**Scientist:** The target is a transcriptional repressor from Actinomycetes, possibly one domain of it: MTSIEAPELLREAGLRVTRPRVAVLDALERTPHADTATVIDAARTLVPDVSHQAVYDTLAALTEVGIVRRIQPHGHTARYERRVGDNHHHVVCRGCGDIADVD

The starting minibinder is: SLRKEIVRLVREFQKLVRKESGRDVDVEFVIDKDENIFLYVGGNALHVVARLIMENKKVRKLFNKIVKLAKKFERLNPLKDDGQYIFSPYQQ

Backbone model:
């Protein structure tokens, strides 16, 4: 994999390494364009008791520092992805909100 | 104007994708305040259009030109809040 490990991403962003932050970043590596519910389910693999609010707060913090990108196609739920330092673009299904990446 | 040039290229993009896919695809380009580009497609054309952009040189070149000009337009006309610029092949 060409992905940077979650603890390293957190340190480079100046964030303390915590289990919820690692779990969220690992979830987004496995599931691109995940909505919050999907992130919660995946994060519970590492942190079984993580709350919805803790995941929401983690996503907000990671987005604020720029290591996660929040994408909200008009009329659809917000999706999240790791911001892997590149310029990729999104093709969006107008009817269902599914997303495909293009470089 | 720059907007009219972008719309003209979006019309060309829709025609090219229809030709290359054999499908009656509708497209729309959107850029938000963070310069995120969204290409909306209708129907079940999502993966066909994404594949054409990645694999077809003519489609890719035109896509990239539209992206470049849309970003230029947003930089010259900065969006506030959650606004978006929409470039539709059916605009004047």
């Amino acid at each position: 994999m060409t992905s940077i490990e979650a603890p390293e991403l957190l340190r480079e962003a100046g964030l303390r390494v915590t289990r919820p932050r690692v779990a969220v970043l690992d979830a987004l590596e496995r599931t691109p364009h995940a909505d919050t519910a999907t992130v919660i389910d995946a994060a519970r693999t590492l942190v079984p008791d993580v709350s919805h609010q803790a995941v929401y707060d983690t996503l907000a913090a990671l987005t604020e520092v720029g290591i996660v990108r929040r994408i909200q196609p008009h009329g659809h739920t917000a999706r999240y992805e790791r911001r892997v330092g590149d310029n990729h673009h999104h093709v969006v299904c107008r009817g269902c909100g599914d997303i495909a990446d293009v470089d | 104007s720059l907007r009219k040039e972008i719309v003209r290229l979006v019309r060309e993009f829709q025609k090219l994708v229809r030709k290359e896919s054999g499908r009656d695809v509708d497209v729309e380009f959107v850029i938000d305040k963070d310069e995120n580009i969204f290409l909306y497609v209708g129907g079940n054309a999502l993966h066909v259009v994404a594949r054409l952009i990645m694999e077809n040189k003519k489609v890719r070149k035109l896509f990239n030109k539209i992206v470049k000009l849309a970003k230029k337009f947003e930089r010259l006309n900065p969006l506030k809040d959650d606004g978006q610029y929409i470039f539709s092949p059916y605009q004047q």

All structures and effects on binding here are computed, not measured.

What does I to V at binder position 66 do?

**Colleague:** It is predicted to be tolerated. Neither side chain, in helix 3, keeps contact with the target, so losing a methyl group seems immaterial. Only improvements are carried forward, so the starting design remains the incumbent.

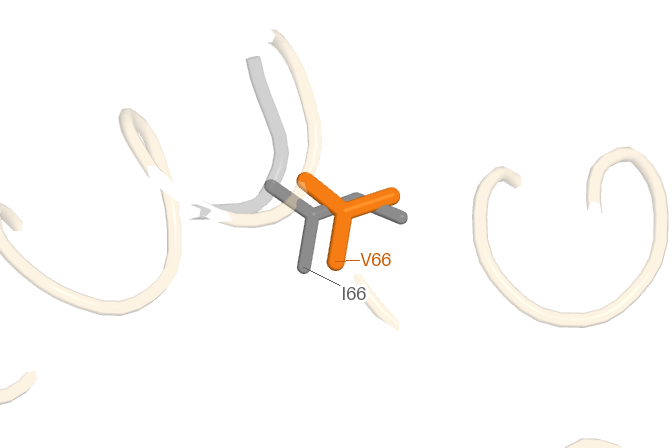
I to V at position 66, with the old side chain gray and the new orange; target residues, blue in other close-ups, are too distant to appear. In every panel, a dashed line is a polar contact in that particular model; the text follows the consensus of the predictions, so the two can differ.

**Scientist:** What about L to F at position 39 with Y to F at 40?

**Colleague:** That mutant is predicted to be neutral. In strand 2, F39 preserves the backbone hydrogen bonds to target H90 and V92 and still rests against V91. F40 stays against target P73 and V92, but loses contact with R94 and, lacking a hydroxyl, the hydrogen bond to H74's backbone.

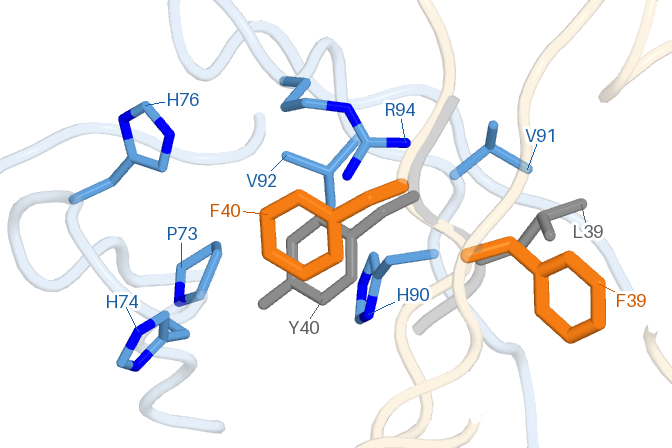
L to F at position 39 and Y to F at 40, with target P73, H74, H90, V91 and V92.

**Scientist:** And L to M at position 46 with I to G at 53?

**Colleague:** The pair is predicted to be severely damaging. In helix 2, L46 covers a patch including target V91, V92 and A100, while I53 meets target V102. The mutant cannot be placed reliably, so its contacts are unknown. Glycine may remove packing and loosen the helix, but neither change is isolated.

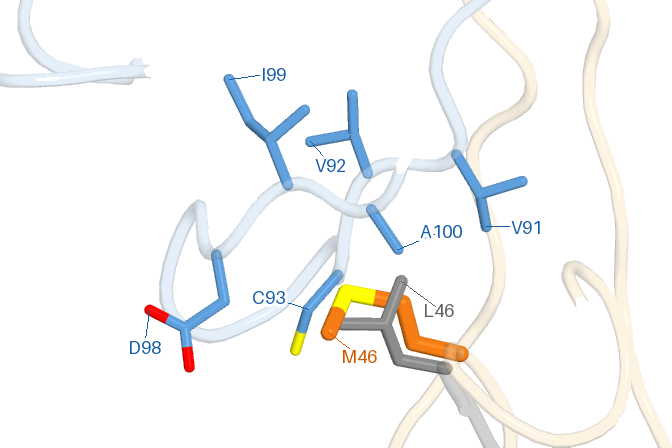
L to M at position 46, with target V91, V92, D98 and A100.

**Scientist:** How about V to A at position 30 with K to R at 72?

**Colleague:** Together they are predicted to be strongly advantageous, and both enter the incumbent. Neither position, in strand 1 and helix 3 respectively, consistently touches the target before or after. Elsewhere, binder F38 trades target V92 for Q72, binder Y40 settles against target H74, and binder Q84 hydrogen-bonds to target Q72's backbone. The effect looks indirect, and neither change can be credited alone.

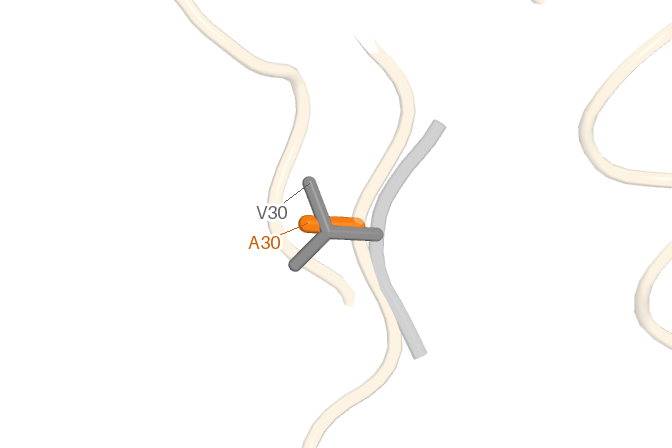
V to A at position 30, with no target residue near enough to draw.

**Scientist:** What follows from I to Q at position 53 with F to H at 63?

**Colleague:** This mutant is predicted to be damaging. Q53 still meets target V102, but H63, in helix 3, loses V102 and keeps only target H89. More polar side chains probably suit that valine poorly, despite a new backbone hydrogen bond between binder I37 and target H88.

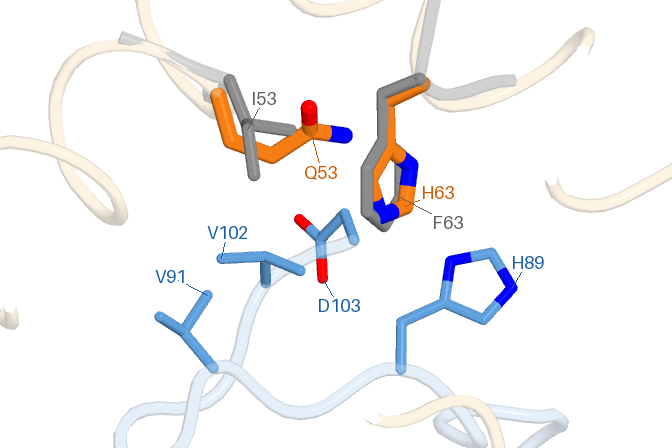
I to Q at position 53 and F to H at 63, with target H89 and V102.

**Scientist:** And Q to K at position 84?

**Colleague:** Lysine is predicted to be highly damaging in this loop. The hydrogen bond to target Q72's backbone survives, while binder F38 and Y40 stop packing against target Q72 and H74, respectively. The added charge may be unwelcome, but the contacts don't explain so large an effect.

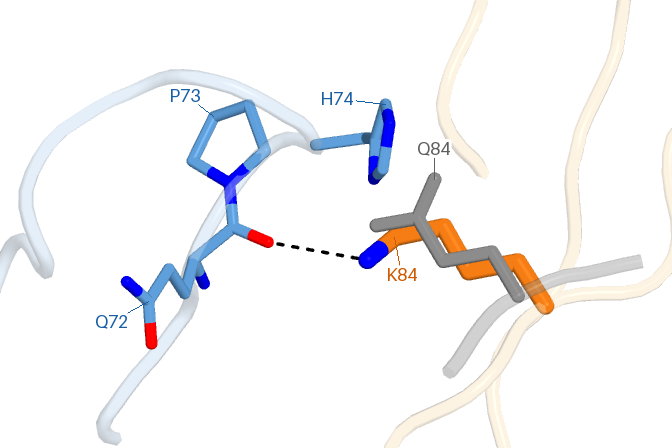
Q to K at position 84, with target Q72, P73 and H74.

**Scientist:** What about K to E at position 71?

**Colleague:** The reversal is predicted to be tolerated. Either helix 3 residue only grazes target H89, so charge probably matters little there. Binder Y40 again loses its packing against target H74, which suggests that contact is dispensable.

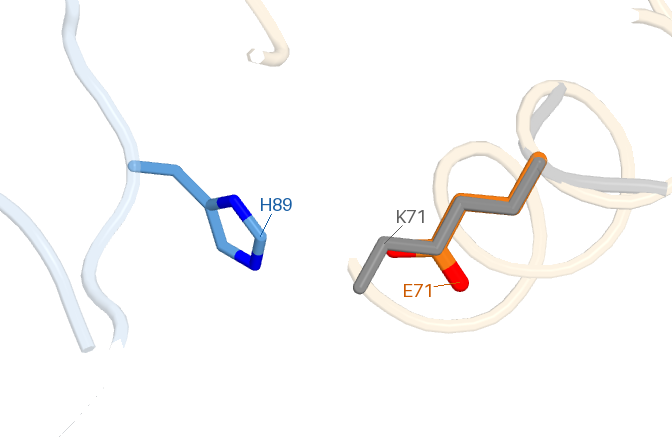
K to E at position 71, with target H89.

**Scientist:** How does L to I at position 46 fare?

**Colleague:** It is predicted to be neutral. Isoleucine, similarly sized and hydrophobic, keeps target V91, V92, D98 and A100 and adds C93 and I99, while binder F63 loses target V102. Touching more neighbors need not improve a design.

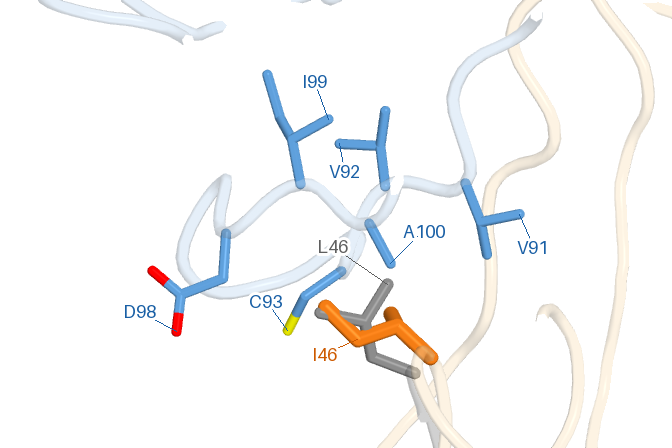
L to I at position 46, with target V91, V92, C93, D98, I99 and A100.

**Scientist:** And F to H at position 38?

**Colleague:** That change is predicted to be damaging. From strand 2, F38 lies against target I71, Q72 and P73, whereas histidine only brushes I71, Q72, H90 and V92. The smaller, more polar ring probably covers this largely nonpolar patch less well.

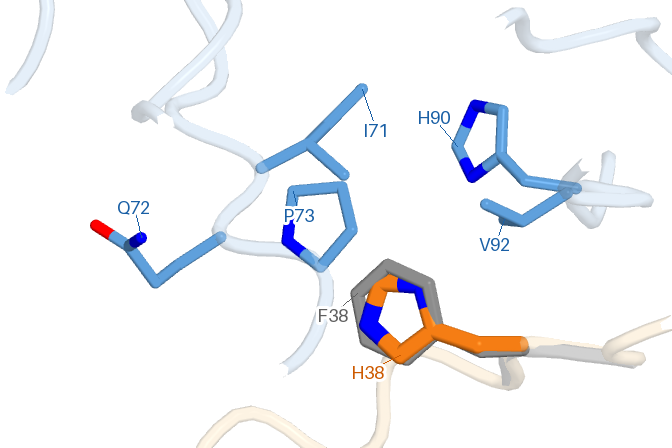
F to H at position 38, with target I71, Q72, P73, H90 and V92.

**Scientist:** What about E to R at position 28 with V to P at 49?

**Colleague:** The combination is predicted to be severely damaging. E28, in strand 1, forms a salt bridge with target R94, and arginine instead puts like charges together. Position 49 only skims target V91 either way, but proline could distort helix 2. Both may contribute.

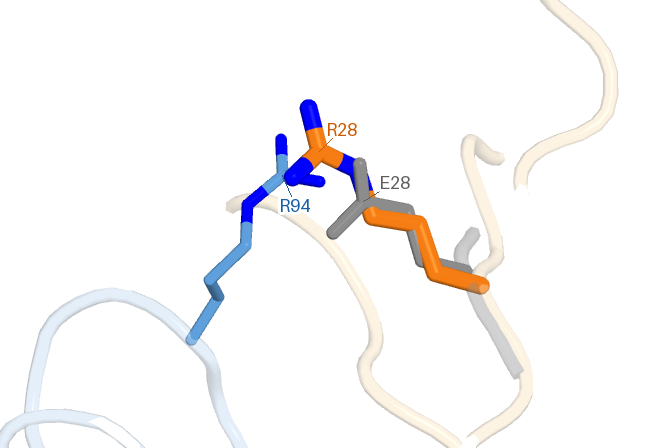
E to R at position 28, with target R94.

**Scientist:** And F to L at position 38 with L to Y at 46?

**Colleague:** Together they are predicted to be tolerated, so the incumbent stands. L38 keeps target I71 and P73 and swaps Q72 for V92. Y46 hydrogen-bonds to target D98 but leaves V91 and V92, and binder V41 also loses target V91. Gains and losses may cancel.

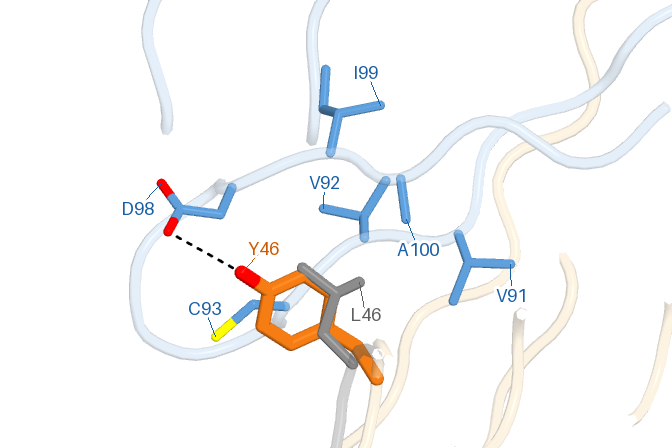
L to Y at position 46, with target V91, V92, C93, D98 and A100.

**Scientist:** How about F to Y at position 38 with A to G at 50?

**Colleague:** This pairing is predicted to be damaging. Y38 keeps phenylalanine's contacts and adds a hydrogen bond to target Q72's backbone. G50 still grazes target V91 and V102 but no longer A100. Glycine may destabilize helix 2, or the hydroxyl may be costly to bury; this mutant cannot separate them.

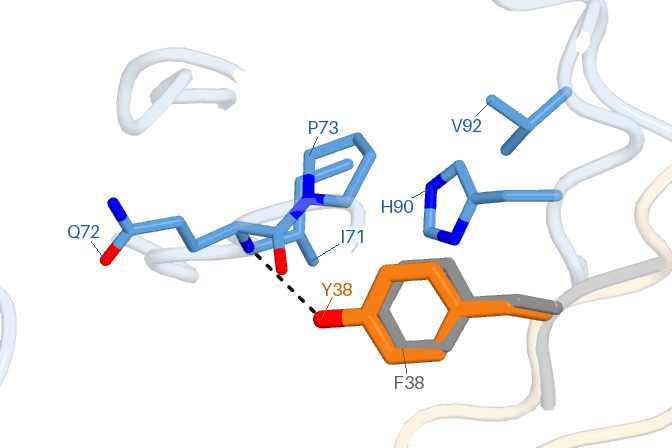
F to Y at position 38, with target I71, Q72 and P73.

**Scientist:** What does K to A at position 71 do?

**Colleague:** Alanine is predicted to be tolerated. The glancing contact with target H89 disappears, which again suggests this side chain contributes little.

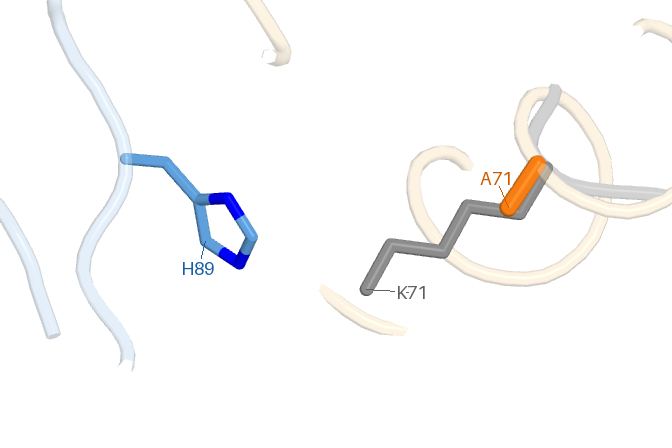
K to A at position 71, with target H89.

**Scientist:** And F to L at position 38 alone?

**Colleague:** Leucine is predicted to be advantageous, and joins the incumbent. It keeps target I71 and exchanges Q72 and P73 for H90 and V92. Binder N36 and Y40 gain packing against target R69 and R94, respectively. A branched hydrophobic side chain may fit here better than a ring. By inference, tyrosine at 46 offsets this benefit in the earlier pair.

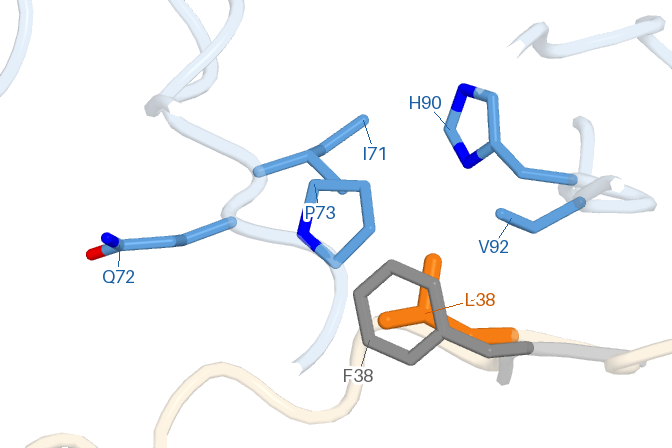
F to L at position 38, with target I71, Q72, P73, H90 and V92.

**Scientist:** What about L to E at position 39?

**Colleague:** Here the change is predicted to be damaging. The backbone hydrogen bonds to target H90 and V92 persist, but packing against V91 vanishes. Since phenylalanine keeps that contact in a tolerated mutant, the position seems to need a hydrophobic side chain.

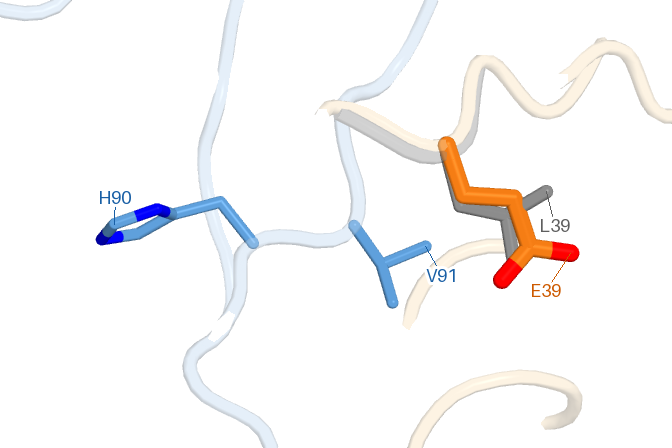
L to E at position 39, with target H90 and V91.

**Scientist:** And E to R at position 28 alone?

**Colleague:** It is predicted to be damaging, probably because the salt bridge with target R94 gives way to repulsion. The loss is smaller than with proline at 49 included, suggesting proline adds harm, although the incumbents differ.

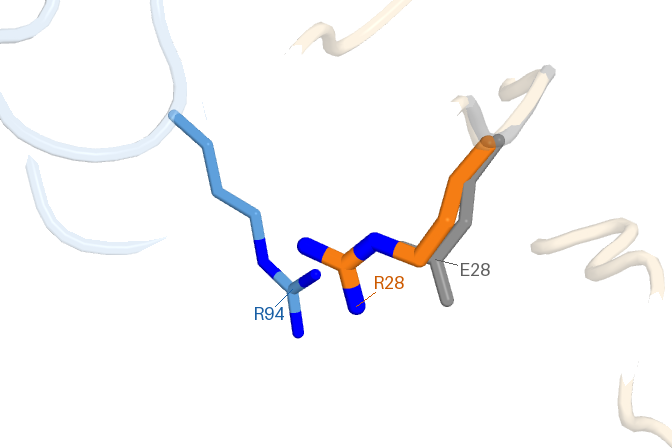
E to R at position 28, beside target R94.

**Scientist:** Which design is best overall?

**Colleague:** The one carrying V to A at position 30, F to L at 38 and K to R at 72, together predicted to be strongly advantageous over the start: SLRKEIVRLVREFQKLVRKESGRDVDVEFAIDKDENILLYVGGNALHVVARLIMENKKVRKLFNKIVKLAKRFERLNPLKDDGQYIFSPYQQ

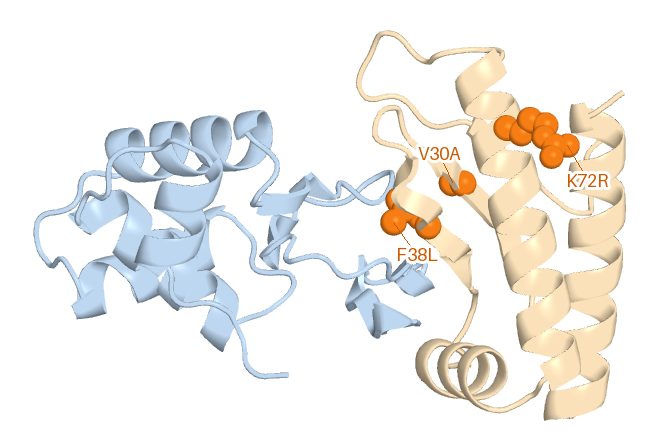
The final complex, with the target pale blue, the binder pale orange and side chains differing from the start as orange spheres.

**Scientist:** So what does this target want from a binder?

**Colleague:** The predictions favor a strand whose positions 37, 39 and 41 pair with the backbone of target H90, V92 and R94, surrounded by hydrophobic side chains. That means leucine at binder position 38 against target I71 and V92, leucine or phenylalanine at 39 and leucine or isoleucine at 46 over target V91, and an aromatic ring at 40 beside target P73. Binder I53, M54 and F63 cover target V102. The predictions also favor binder E28 opposite target R94, binder Q84 near target Q72, and the binder pair A30 and R72 away from the interface.

They disfavor positive charge at binder positions 28 and 84, histidine at 38 and glutamate at 39. Judging only from paired changes, polar replacements around target V102 and glycine or proline in binder helix 2 are also best avoided.